Interviewer: The target is a PadR-type transcription regulator protein from Ascidiaceihabitans, possibly just one domain of it. Its sequence is: MQHVKLSDRELKVLLAILRCGADAYGPRIGQKLEEHTGERLSLGALHSALERLEDRGLVGSHMGEATAVRGGRRKRMYEVKAEGQIAVQHAVSVIGRMAQGVVSPLDEVSEGGAI

The starting design is a 63-residue minibinder: SGFLYEALEEFYNIPPKEAKEGKKFLERLLREYGDELSERELSLIEFVLDMLDDIIEEEEEEQ

The two are predicted to dock like this:
Amino acid sequence: MQHVKLSDRELKVLLAILRCGADAYGPRIGQKLEEHTGERLSLGALHSALERLEDRGLVGSHMGEATAVRGGRRKRMYEVKAEGQIAVQHAVSVIGRMAQGVVSPLDEVSEGGAI
Amino acid sequence: SGFLYEALEEFYNIPPKEAKEGKKFLERLLREYGDELSERELSLIEFVLDMLDDIIEEEEEEQ
């Protein structure tokens, strides 16, 4: 059985794109990634991850709408394709199953001796 | 080459007060050398310009 394999960085970038919704351009993706993980990827690392995800058919891109605020310059917007969504669901599910019973949620404190 | 990639990393971390000058520099680079740049180099410049535009827009909203 073959499954799409995602590196840790690829999984996080895909999730960051999903977090952006319709406003998923490069700097915004990097911002969402840093906001949720504390990690600010370099330009090269973020751009390379997006290139690989697009080459693998997990992400697509298109030029967004021009706005008067930016003098008409359009941004490249990214979206997660169906294969990318399936890959994320699988990776998160595997991690969740492995963590069950051995990792506590961050907003919960275990009772003493029961850890 | 690798020097351009390193320079773009520096612009990606440019101090916000220098964003307008960084944008002018990259726009000049595109105008003067754009036909000699690879697709990847153009895409990286596009990334940095998007960030610089965000910084400039935010500063203008504070006037």

What is the site like?

Designer: The target offers a hydrophobic patch around Pro27, Leu43 and Leu46, beside His47. Positive charges border it, including Arg40, Arg70, Arg73 and Arg76. The binder meets it with its first and third helices. All structures and outcomes here are computed predictions, not measurements.

Interviewer: How would the binder mutations Arg40Thr/Leu44Ser/Phe47Glu change the interaction?

Designer: They are predicted to weaken it greatly, and the pose shifts. Binder Phe47 covers the target's hydrophobic patch, whereas glutamate turns to target His47 and Arg76. Binder Ser44 trades packing for a hydrogen bond to target His47, and Thr40 loses the salt bridge to target Glu51. Uncovering the patch is probably costly.

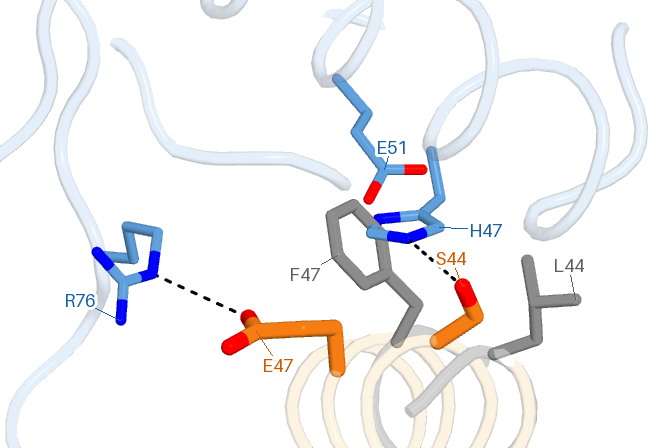
Phe47Glu/Leu44Ser with target His47, Glu51 and Arg76, the old binder overlaid on the new pose (old side chains gray, new orange, target blue). Each close-up shows one of several predicted models, with close polar atoms joined by dashes; a bond that most other predictions lack is treated as absent in the text.

Interviewer: If I introduce Glu9Asp/Ser43Thr, does binding go down?

Designer: Yes, predicted binding drops sharply. Binder Glu9 hydrogen-bonds to the backbone of target Leu43 and Gly44, which the shorter aspartate seems unable to reach. Binder Thr43 also loses serine's hydrogen bond to target His47.

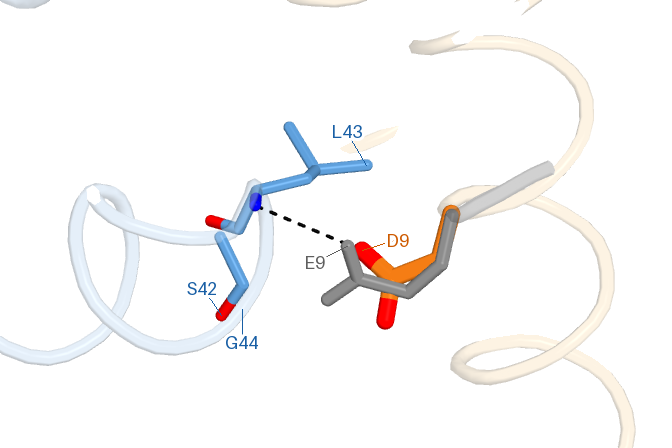
Glu9Asp with target Ser42, Leu43 and Gly44.

Interviewer: Would you keep Asn13Tyr/Glu46Asp/Asp53Arg or drop it?

Designer: Drop it; predicted binding suffers badly. The original residues engage target Arg40, Arg76, Arg70 and Arg73. The new design cannot be placed reliably, so its contacts are unknown, though repulsion between binder Arg53 and the target's arginines is plausible.

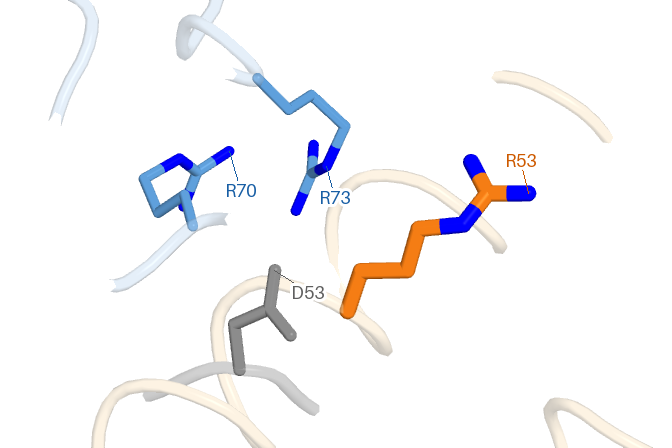
Asp53Arg with target Arg70 and Arg73.

Interviewer: How does Glu9Trp/Leu49Phe/Glu57Gln affect the bound state?

Designer: The modelled complex is strongly destabilised. Binder Trp9 loses glutamate's hydrogen bonds to the target backbone, and Gln57 gives up the salt bridge to target Arg70. Binder Phe49 rests against target Arg73 without the former backbone hydrogen bond.

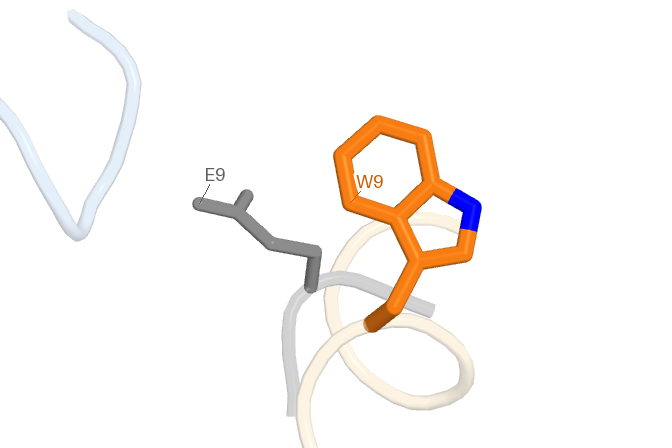
Glu9Trp, with the old binder overlaid on the new pose.

Interviewer: What would Leu8Phe/Asp50Val do to the interaction?

Designer: It is expected to become much weaker. Binder Val50 still lies against target Pro27 and Lys75 but cannot form aspartate's salt bridge with Arg73. Binder position 8 only grazes target Leu43 either way, while the binder's neighbouring Glu9 loses its hold there.

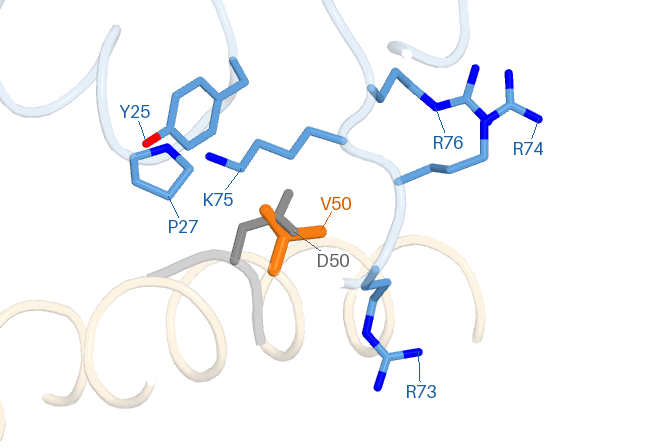
Asp50Val with target Tyr25, Pro27, Arg73 and Lys75.

Interviewer: Does binding fall with Leu44Met/Phe47Met?

Designer: No, predicted binding rises, making this the best design so far. Both third-helix methionines keep their predecessors' contacts, and binder Met47 also reaches target His47. Flexible hydrophobic chains may fit the patch better, even though salt bridges to target Arg70 are lost elsewhere.

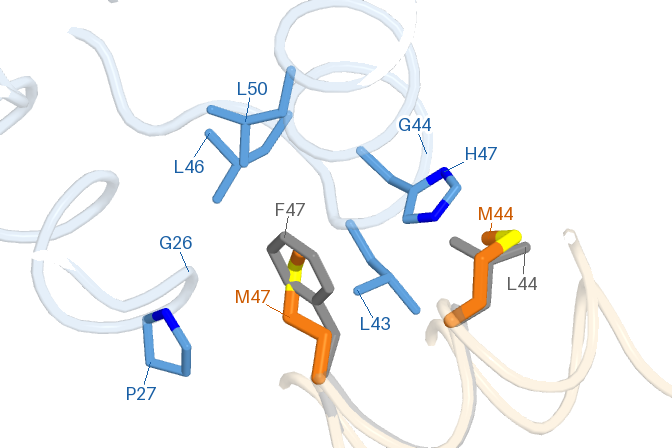
Phe47Met/Leu44Met with target Pro27, Leu43, Leu46 and His47.

Interviewer: On top of those methionines, is Leu49Tyr/Asp53Ala worth keeping?

Designer: No, computed binding suffers. Binder Tyr49 gains a hydrogen bond to the backbone of target Arg70, but alanine removes position 53's salt bridges to target Arg70 and Arg73. Binder Asp50 loses its bridge to the latter too. The lost charge pairing probably outweighs the gain.

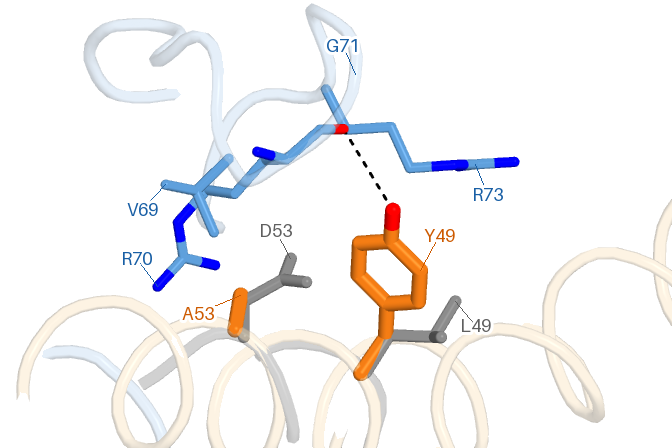
Leu49Tyr/Asp53Ala with target Val69, Arg70 and Arg73.

Interviewer: How would you characterise the impact of Leu4Ile/Met44Leu/Met47Phe?

Designer: The predicted complex is destabilised. Binder position 4 has no lasting target contact either way. The other mutations restore the starting residues, and binder position 47 loses touch with target His47, again suggesting that the methionine pair fits better.

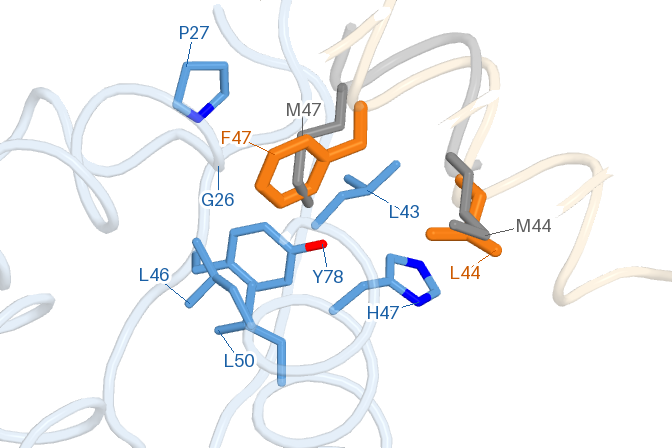
Met47Phe/Met44Leu with target Pro27, Leu43, Leu46 and His47.

Interviewer: How would Tyr12Gln/Asn13Met/Asp50Ser change the interaction?

Designer: The prediction is a large weakening. In the binder's first helix, positions 12 and 13 lose their hydrogen bonds to target Arg40. Binder Gln12 bonds to the target backbone instead, but Glu9 lets go of it. Binder Ser50 also forfeits the salt bridges to target Arg70 and Arg73.

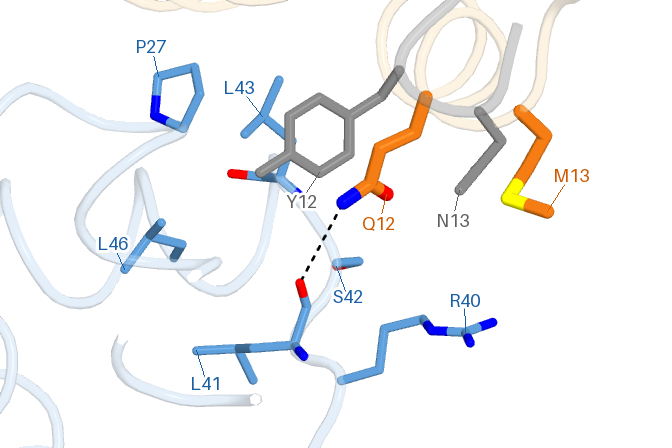
Tyr12Gln/Asn13Met with target Arg40, Leu41, Ser42 and Leu43.

Interviewer: If I introduce Met51His, does binding go down?

Designer: No, it is predicted to go up, and this becomes the best design so far. Both side chains lie against target Pro27, so that contact doesn't explain the gain. Binder Asp54 and Glu57 regain their salt bridges to target Arg70, suggesting that histidine helps the third helix settle.

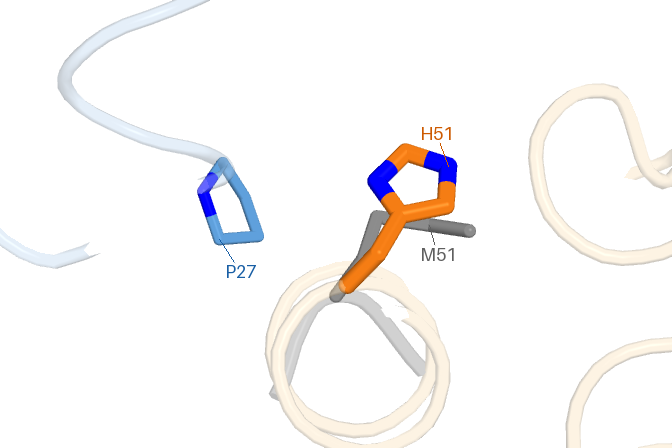
Met51His with target Pro27.

Interviewer: Would you keep or drop Tyr12Trp/Asn13Asp/Glu61Ala?

Designer: Keep it; predicted binding improves, making it the best design so far. Binder Trp12 retains the backbone hydrogen bond to target Arg40, adds one to target Leu41, and spreads its larger ring across the hydrophobic patch. Binder Asp13 turns a hydrogen bond with target Arg40 into a salt bridge. Either could help, while binder position 61 stays off the interface.

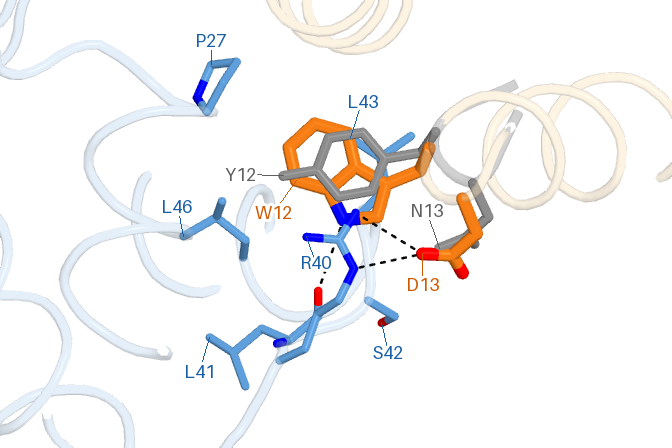
Tyr12Trp/Asn13Asp with target Pro27, Arg40, Leu41, Leu43 and Leu46.

Interviewer: What does Asp13Asn/Leu42Ala/Asp50Glu do to the bound state?

Designer: Its predicted stability is about the same, so the mutations aren't carried forward. Binder Asn13 loses the bridge to target Arg40, and binder position 42 remains out of contact. Binder Glu50 swaps its salt bridges for a hydrogen bond to the backbone of target Arg76. Binder Glu27 and Glu46 now pair with target Arg73, perhaps compensating.

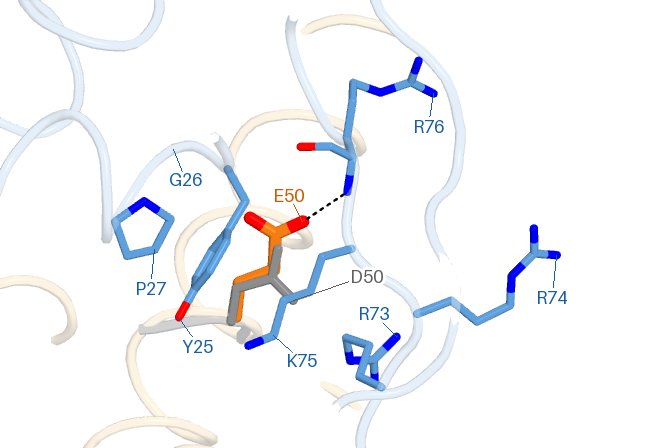
Asp50Glu with target Tyr25, Pro27, Arg73, Lys75 and Arg76.

Interviewer: How would Leu49Lys/Asp50Tyr alter the interaction?

Designer: It would weaken it, by prediction. Binder Lys49 puts a positive charge beside target Arg73, where leucine packed. Binder Tyr50 hydrogen-bonds to the target backbone but loses the bridges to target Arg70 and Arg73. Both mutations probably suit this basic loop poorly.

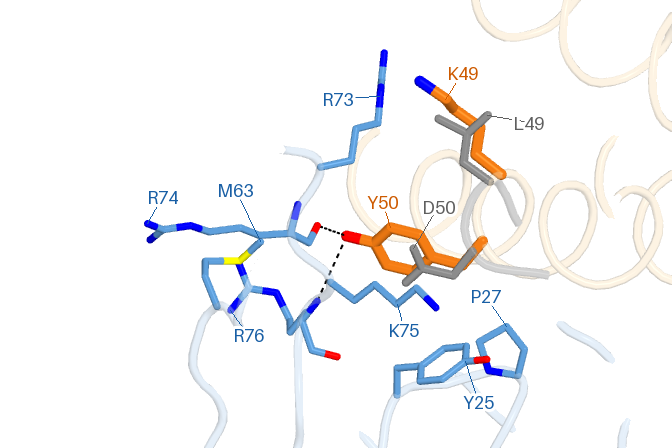
Asp50Tyr/Leu49Lys with target Tyr25, Arg73, Arg74 and Arg76.

Interviewer: Does Glu46Met lower binding?

Designer: No, computed binding holds roughly steady, and glutamate stays. Methionine exchanges a salt bridge with target Arg76 for packing against target Arg73, so that bridge appears replaceable.

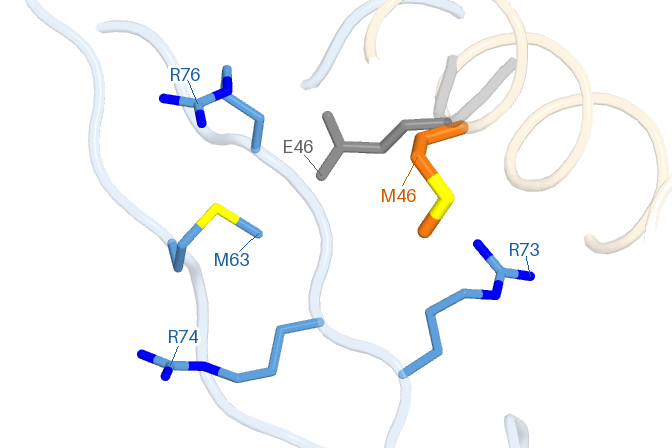
Glu46Met with target Met63, Arg73, Arg74 and Arg76.

Interviewer: Would you keep Leu8Met/Asp53Pro?

Designer: Drop it; modelled binding suffers greatly. Binder Met8 only brushes target Leu43, where leucine packed, and binder Trp12 loses hydrogen bonds. Proline removes position 53's bridges to target Arg70 and Arg73 and, lacking a backbone amide hydrogen, may distort the third helix.

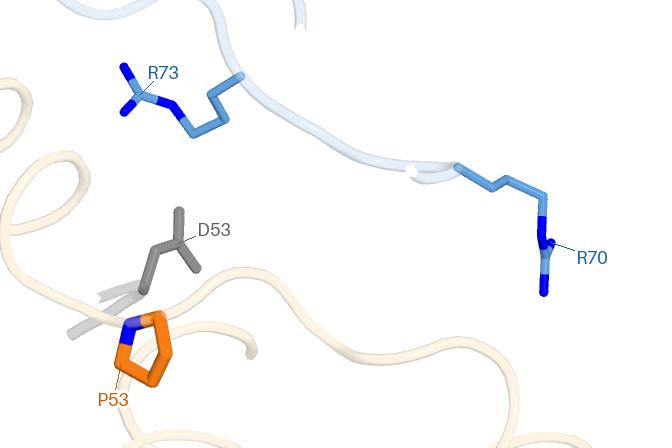
Asp53Pro with target Arg70 and Arg73.

Interviewer: How would you characterise the bound state with Leu8Glu/Glu9Asp/Asp53Leu?

Designer: It is predicted to be far less stable. Binder Glu8 and Asp9 merely skim target Ser42, losing the packing on target Leu43 and the backbone hydrogen bonds there. Binder Leu53 still touches target Arg70 but cannot pair with its charge.

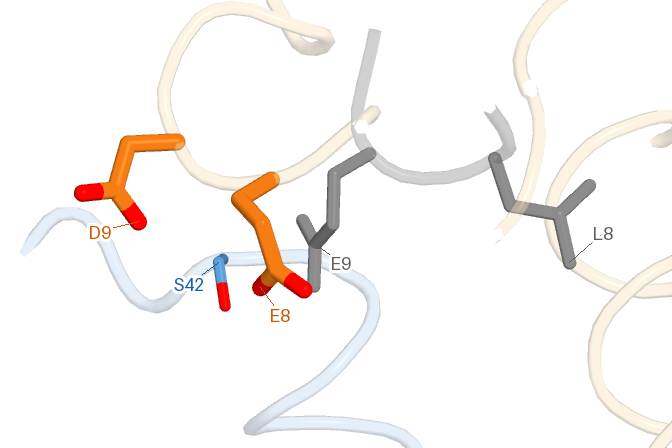
Glu9Asp/Leu8Glu with target Ser42, the old binder overlaid on the new pose.

Interviewer: Which design is best overall?

Designer: The one carrying Tyr12Trp/Asn13Asp/Leu44Met/Phe47Met/Met51His/Glu61Ala. Its predicted binding is far better than the starting design's, and its interface is modelled with confidence: SGFLYEALEEFWDIPPKEAKEGKKFLERLLREYGDELSERELSMIEMVLDHLDDIIEEEEAEQ

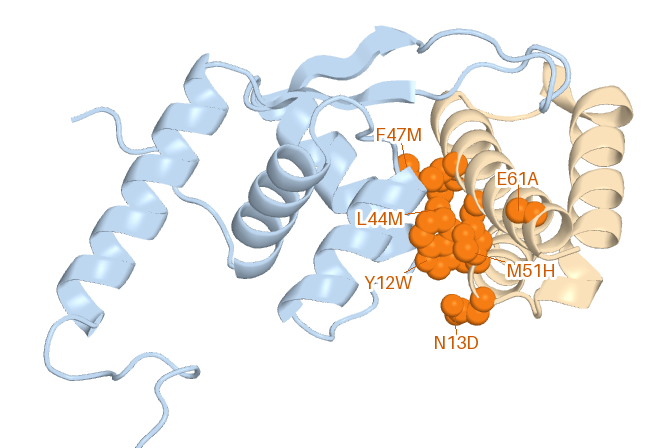
The final complex, with the target pale blue, the binder pale orange and side chains that differ from the start as orange spheres.

Interviewer: So what does this target want from a binder?

Designer: The predictions favor hydrophobic cover for the patch around target Leu43, with acids facing the surrounding arginines. On the binder's first helix, that means Leu8 and a large aromatic, Trp12, for packing, and Glu9 long enough to reach the target backbone. Binder Asp13 complements target Arg40, though that bridge may be dispensable.

On the binder's third helix, they favor flexible methionines at 44 and 47, histidine at 51, and acids at 50, 53, 54 and 57 along the target's Arg70 and Arg73 loop. Binder position 46 tolerates methionine.

They disfavor polar replacements at binder positions 44 and 47, a shorter or bulkier residue at 9, losing the acid at 50 or 53, positive charges facing the basic loop, and proline within the helix. Those warnings come from combined mutations, so each position's share remains an inference.